Changing a nanobody against a Streptomyces S1 RNA-binding domain

A phenylalanine offers its aromatic ring from a strand of our target, an S1 RNA-binding domain-containing protein from Streptomyces. The site also includes a leucine, a glutamine and several charged residues on strands, and a pair of histidines where a strand runs into a loop.

Target sequence: MRSFLLAKEPGQIVAGTVAEVHHFGVLVHLDGELDGLCTGFIRVPDLTWSRIDHPSEVAEAGRRITAEVITAETRSGQVTLSMKGRLPH

Starting nanobody: QVQLVESGGGLVRTGGSLRLSCAASGSTFDLAPFKWYRQAPGLQREWIATIFSKSPPKYASSVEGRFTGSRENEETVYLYLNNLEPEDTAVYYCEVFNGDSLRTYWGQGTQVTVSS

Computed backbone of the complex, before any changes:
């Protein structure tokens, strides 16, 4: 049922494609999940060490990224991720 | 809180068409993509479509080519069901994720029944 989520462990480095950019964060289609799902989620504080006003300053739909798994959130069905220090300037 | 209400289900014959709606209310600012799922009797809930804000919709292979999703606005999406088959009989649900609350919201579902 949630086998994709259960395979993700904190500290694991994963790759994916930015699916949508919202004021609250960035949704990511993770490699290996069903096409059309975007279980990766990066909260604003986890995007970069720098202060930003909106995630679109450092992320854009369609872009390939790598990130570190923070946790699998079974309640929301999301894998929370961090990109701190991984985005190009 | 986000509340979701699906509508537009009904009884149709094989080959028929329906339009489902999903309407969100409450704190609906900047919602994540809407997803459509369905659950047939005795089966597990199945993802069938994702309606993105700006990108084209994506579909499960079981419905691709027959179902079309569209977005009316930030709070309302549609799912057009065409060339319906008896195996499409299910309760259809919409779902949305809100990143501010880290919560997923579901509607109560709308029944689609396809007769032979």
């Amino acid at each position: 049922m949630r086998s994709f989520l259960l395979a993700k462990e904190p500290g694991q480095i994963v790759a994916g494609t930015v699916a949508e950019v919202h004021h609250f964060g960035v949704l990511v289609h993770l490699d290996g999940e069903l096409d059309g799902l975007c279980t990766g989620f990066i909260r604003v504080p986890d995007l970069t060490w720098s202060r930003i006003d909106h995630p679109s300053e450092v992320a854009e739909a369609g872009r390939r990224i790598t990130a570190e798994v923070i946790t699998a959130e079974t309640r929301s069905g999301q894998v929370t991720l961090s990109m701190k220090g991984r985005l190009p300037h | 809180q986000v509340q979701l209400v699906e509508s537009g289900g009904g009884l149709v014959r094989t080959g028929g068409s329906l339009r489902l709606s999903c309407a969100a209310s409450g704190s609906t600012f900047d919602l994540a993509p809407f997803k459509w799922y369905r659950q047939a009797p005795g089966l597990q809930r199945e993802w069938i479509a994702t309606i993105f804000s700006k990108s084209p919709p994506k579909y499960a292979s079981s419905v691709e080519g027959r179902f079309t999703g569209s977005r009316e606005n930030e709070e309302t999406v549609y799912l057009y069901l065409n060339n319906l088959e008896p195996e499409d009989t299910a309760v259809y649900y919409c779902e949305v994720f809100n990143g501010d609350s880290l919560r997923t919201y579901w509607g109560q579902g709308t029944q689609v029944t396809v007769s032979s």

Every structure and outcome here is a computed prediction, and none is measured at the bench. Residues are numbered sequentially along each chain, without an antibody numbering scheme. Mutations are always in the binder, and each variant is compared with its parent, the best design so far.

What does F29S/F97D/G99F do? Phe29 in CDR1 lies against target His23. In CDR3, Phe97 rests on target Leu27, Phe41, Ser76 and Gln78, while Gly99 grazes target Phe24 and Phe41.

Result: The variant ranks far worse, with no reliable binding pose. Burying a charge in place of the Phe97 ring is a plausible cause, but the three mutations cannot be separated.

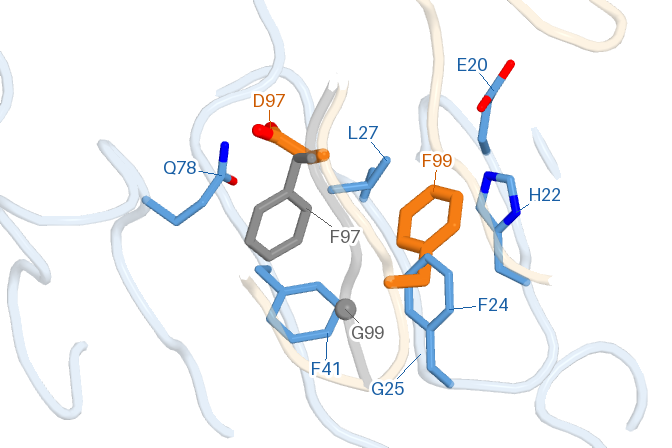
F97D/G99F overlaid on the parent's pose near target Phe24, Leu27 and Phe41, with old side chains gray, new ones orange and target residues blue. The close-ups each come from a single predicted structure, whose polar contacts are dashed; the description keeps to bonds found in a majority of the models.

What about L102W alone? Leu102 in CDR3 sits against target Phe41 and Arg43.

Result: Predicted affinity decreases sharply, and the binder's placement becomes uncertain. Tryptophan is also hydrophobic, so its bulk is the likelier problem.

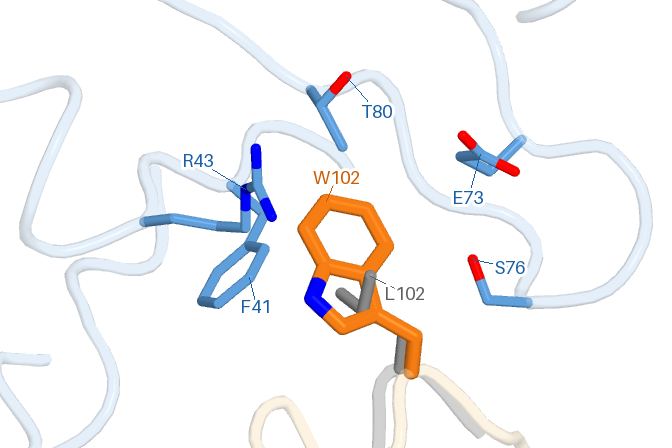
L102W overlaid on the parent's pose beside target Phe41 and Arg43.

How does F29H/T50Q/S53H fare? Phe29 touches target His23. In CDR2, Thr50 hydrogen-bonds to the backbone of target Gly36, and Ser53 bonds to target Glu20 through both backbone and side chain.

Result: This is a much poorer predicted binder, without a dependable pose. Longer side chains may not fit where small hydroxyl-bearing ones make close hydrogen bonds.

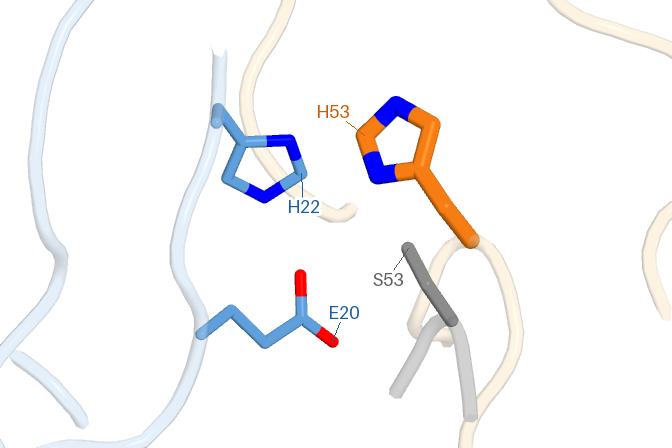
S53H with target Glu20 and His22.

What would you expect of D30Q/F97H? Asp30 in CDR1 hydrogen-bonds to target His22 and His23, and Phe97 covers the patch around target Phe41.

Result: It ranks far worse, and no clear complex emerges. Histidine keeps a ring at 97 but may be too polar, though Gln30 could share the blame.

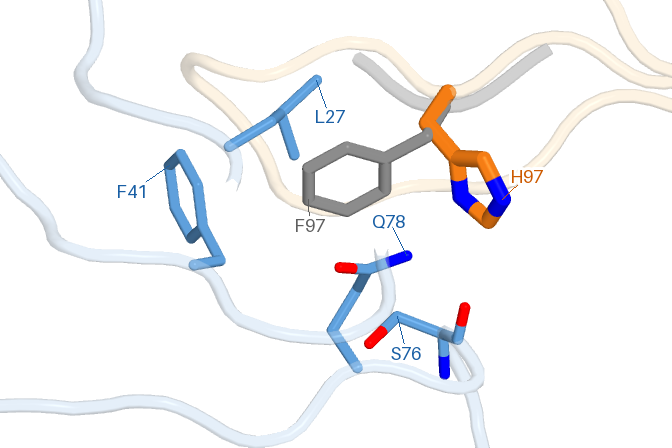
F97H overlaid on the parent's pose among target Leu27, Phe41, Ser76 and Gln78.

And D30L/P33E/S53N? Asp30 bonds to the target's histidine pair, Pro33 in CDR1 touches target Glu20 and Leu27, and Ser53 bonds to that same glutamate.

Result: Predicted affinity decreases steeply, leaving no trustworthy pose. Repulsion between the new Glu33 and target Glu20 is one possible contributor.

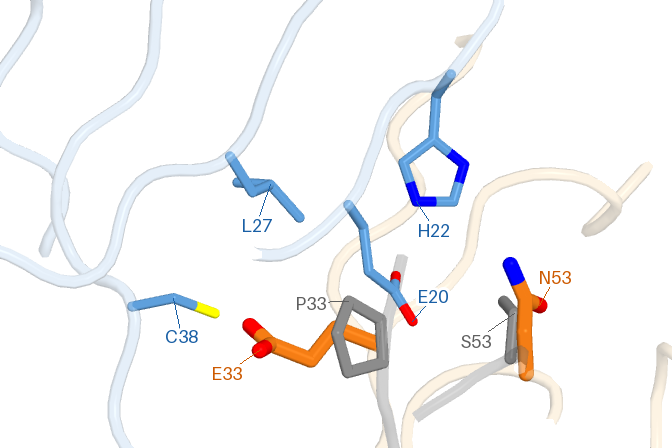
P33E/S53N overlaid on the parent's pose near target Glu20, His22 and Leu27.

Where does K58H/G99L/L102Y land? Lys58 in CDR2 forms a salt bridge with target Asp35 and touches target Gly36. Gly99 and Leu102 both border target Phe41.

Result: It ranks far worse and cannot be placed with confidence. A large ring at 102 recalls the tryptophan variant, but crowding at 99 or losing the lysine's charge may also matter.

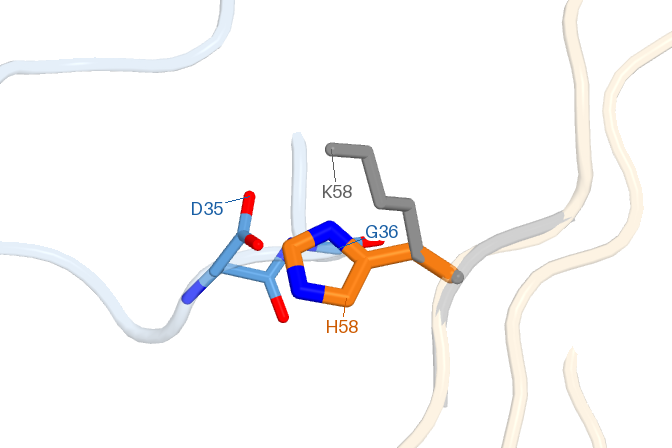
K58H overlaid on the parent's pose beside target Asp35 and Gly36.

What happens with F97N by itself? A small amide replaces the ring that meets target Leu27, Phe41, Ser76 and Gln78.

Result: The variant is a far poorer predicted binder, with no settled pose. Here the loss belongs to position 97 alone, which suggests that this patch needs a broad nonpolar face.

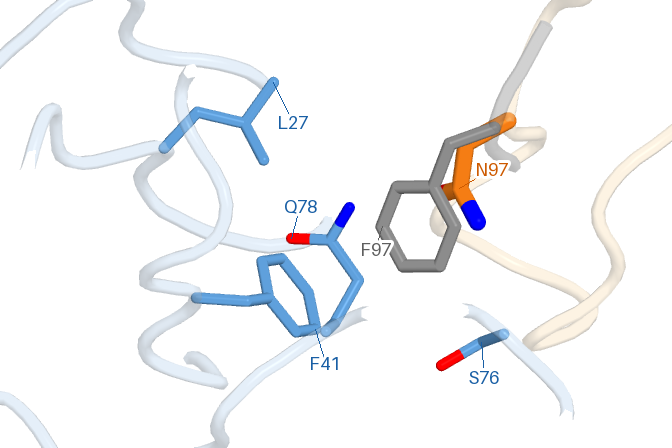
F97N overlaid on the parent's pose among target Leu27, Phe41, Ser76 and Gln78.

What follows from D30N? It keeps the shape of Asp30, the partner of target His22 and His23, and removes its charge.

Result: Predicted affinity increases, and this variant becomes the parent. Asn30 keeps a hydrogen bond to target His23, leaves His22 and leans on Phe24. A neutral amide may suit that aromatic neighbor better. The contacts do not fully explain the gain, since binder Phe29 leaves target His23, binder Phe97 leaves target Leu27, and binder Lys58 loses its salt bridge.

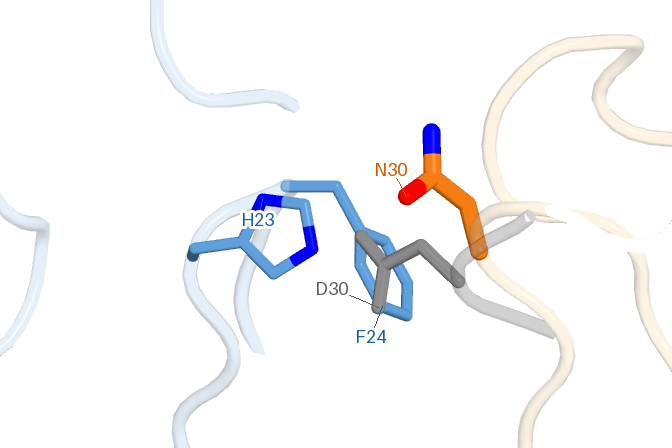
D30N with target His23 and Phe24, the earlier binder overlaid on the variant's pose.

How about P33L/S55T? Pro33 now touches target Leu27, and the backbone of Ser55 in CDR2 hydrogen-bonds to target Glu20.

Result: This is a better predicted binder, and both mutations carry forward. Leu33 reaches target Cys38 as well as Leu27. Thr55 keeps the backbone bond and adds hydrogen bonds to target Glu20 and the backbone of Ala19, while binder Ala32 settles against target Phe24 and Leu27. Fuller nonpolar packing, the added bonds or both could be responsible.

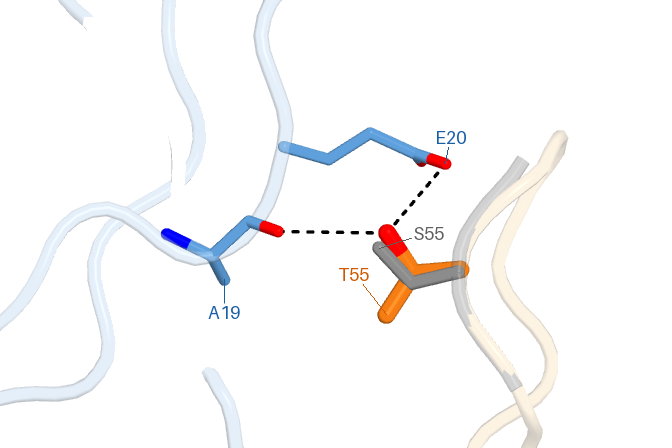
S55T with target Ala19 and Glu20.

What does F29E do? In this parent, Phe29 has no consistent contact with the target.

Result: The ranking is essentially unchanged, so the parent stays. Glu29 finds no lasting partner either, which probably explains why such different chemistry is tolerated.

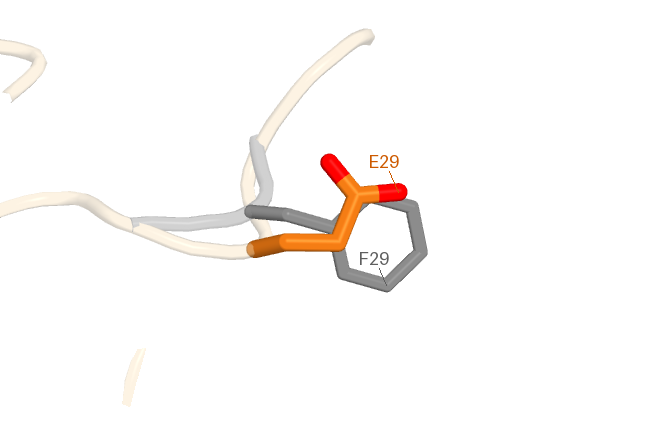
F29E, with no target residue near enough to draw.

What do you make of T50I? The hydroxyl of Thr50 bonds to the backbone of target Gly36.

Result: Predicted affinity decreases. Ile50 only brushes target Gly36, Leu37 and Cys38, while binder Lys35 and Thr104 lose their packing against target Leu37 and Gln78, respectively. Exposed loop backbone seems to prefer a hydrogen-bonding partner to extra hydrocarbon.

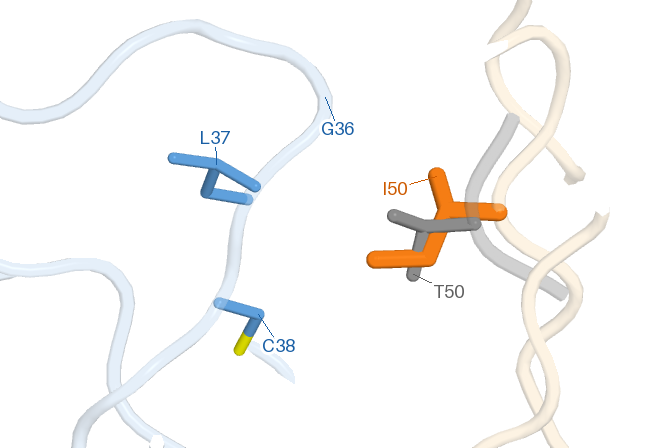
T50I beside target Gly36, Leu37 and Cys38.

How does L31F/K58L/F97I compare? Leu31 in CDR1 has no regular partner, Lys58 touches target Gly36, and Phe97 lies on target Phe41 and Gln78.

Result: It ranks far worse, with no convincing pose. Hydrophobicity alone may not replace a flat ring at 97, although the other two mutations cloud that reading.

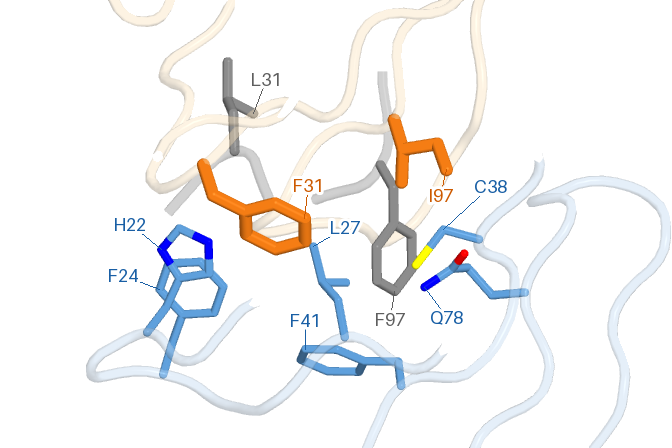
L31F/F97I with target Phe24, Leu27, Phe41 and Gln78.

And F97V/T104I? Phe97 meets target Phe41 and Gln78, while Thr104 in CDR3 rests against target Ser76 and Gln78.

Result: We get a much poorer predicted binder. Ile104 keeps its predecessor's partners, but Val97 loses target Phe41 and scarcely reaches Gln78. Binder Ala32 and Phe52 also come off target Leu27. The pattern suggests that valine is too short, though it is not tested alone.

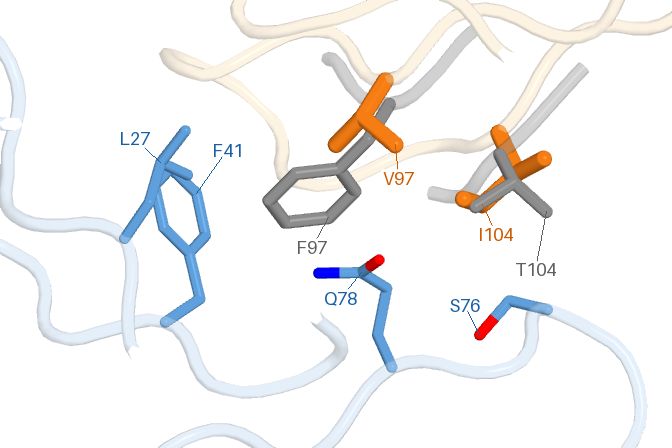
F97V/T104I with target Leu27, Phe41, Ser76 and Gln78.

What comes of A32N? The methyl group of Ala32 in CDR1 touches target Phe24 and Leu27.

Result: The variant ranks worse. Asn32 makes no stable contact, binder Asn30 loses its bond to target His23, and binder Phe52 leaves target Leu27. A larger, polar group probably fits this nonpolar spot badly and shifts the loop.

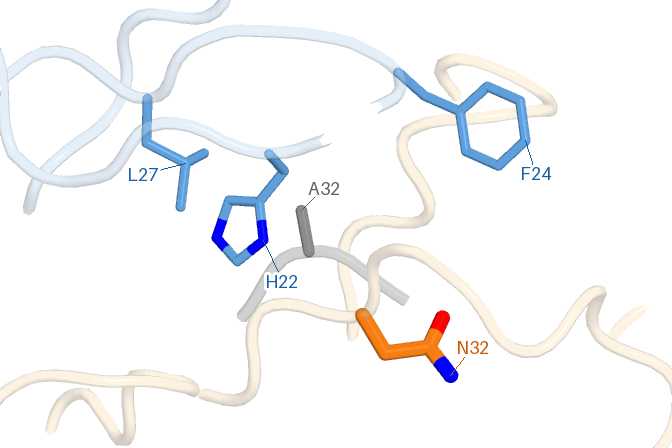
A32N near target His22, Phe24 and Leu27.

Where would you place K54N/K58N/F97E? The backbone of Lys54 in CDR2 bonds to target Glu20, Lys58 touches target Gly36, and Phe97 covers target Phe41 and Gln78.

Result: Predicted affinity decreases greatly, and the pose is unresolved. Losing the ring could suffice, and removing two positive charges near target Glu20 and Asp35 may add to the cost.

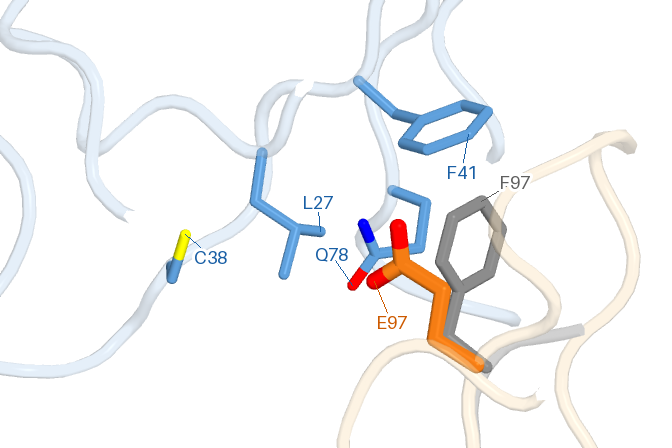
F97E overlaid on the parent's pose among target Leu27, Cys38, Phe41 and Gln78.

What does N98S/L102A/T104S do to CDR3? Asn98 has no persistent contact, Leu102 touches target Phe41, Arg43 and Thr80, and Thr104 touches target Ser76 and Gln78.

Result: The variant ranks better, and all three mutations are kept. Ser98 still has no partner, Ala102 retains target Phe41 and Arg43, and the backbone of Ser104 bonds to target Glu73. Binder Lys54 gains packing against target Glu20 and a bond to the backbone of target Val21. Against that, binder Phe52 leaves target Leu27, and binder Arg45 approaches the like-charged target Arg75. Smaller side chains may let the loop seat more comfortably, but no single mutation can take the credit.

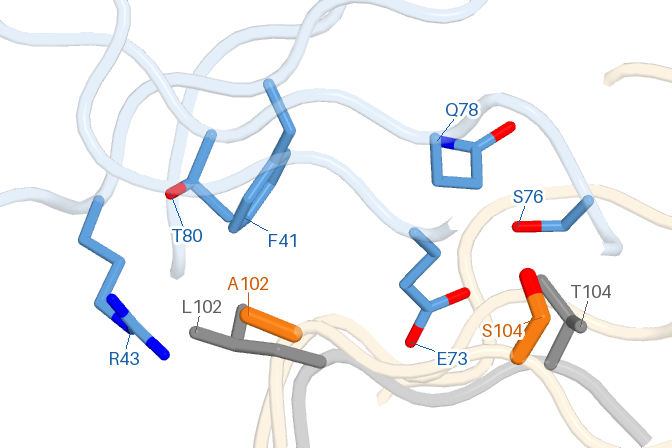
L102A/T104S with target Phe41, Arg43, Glu73 and Gln78.

That variant is the best overall. It carries D30N/P33L/S55T/N98S/L102A/T104S, ranks far better than the starting nanobody, and has a confidently predicted interface.

Final sequence: QVQLVESGGGLVRTGGSLRLSCAASGSTFNLALFKWYRQAPGLQREWIATIFSKTPPKYASSVEGRFTGSRENEETVYLYLNNLEPEDTAVYYCEVFSGDSARSYWGQGTQVTVSS

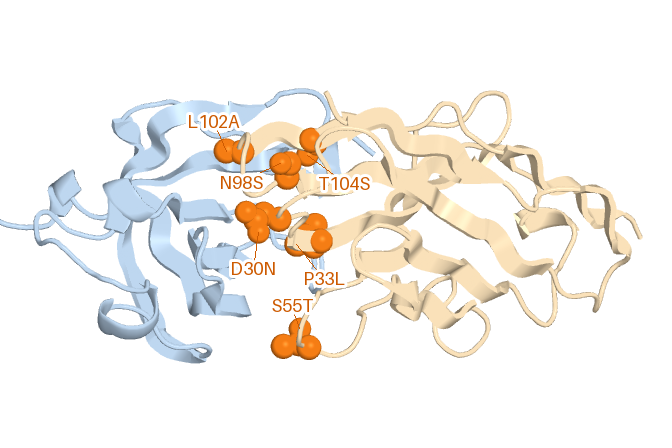
The final complex, with the target pale blue, the binder pale orange and the side chains that differ from the start as orange spheres.

So what does this target want from a binder? The predictions favor phenylalanine at binder position 97, against target Phe41 and Gln78. Every variant that replaces it ranks far worse, although only asparagine is tested alone. Nearby, they favor small side chains, with Ala102 and Ser104 arriving together with Ser98, and they disfavor a bulky ring at 102.

In CDR1, the predictions favor a neutral amide at 30 for target His23, and alanine at 32 and leucine at 33 for the nonpolar surface of target Phe24, Leu27 and Cys38. Position 29 tolerates a charge once it is out of contact. In CDR2, they favor threonine at 50 for the backbone of target Gly36, and threonine at 55 for target Glu20, a choice tested only together with Leu33. The modelled interface also draws on binder Lys35, Trp47, Phe52, Lys54, Lys58 and Trp106, whose individual contributions are untested. Above all, the predictions argue against removing the ring at 97, crowding 102, putting a larger polar group at 32 or giving up the hydroxyl at 50.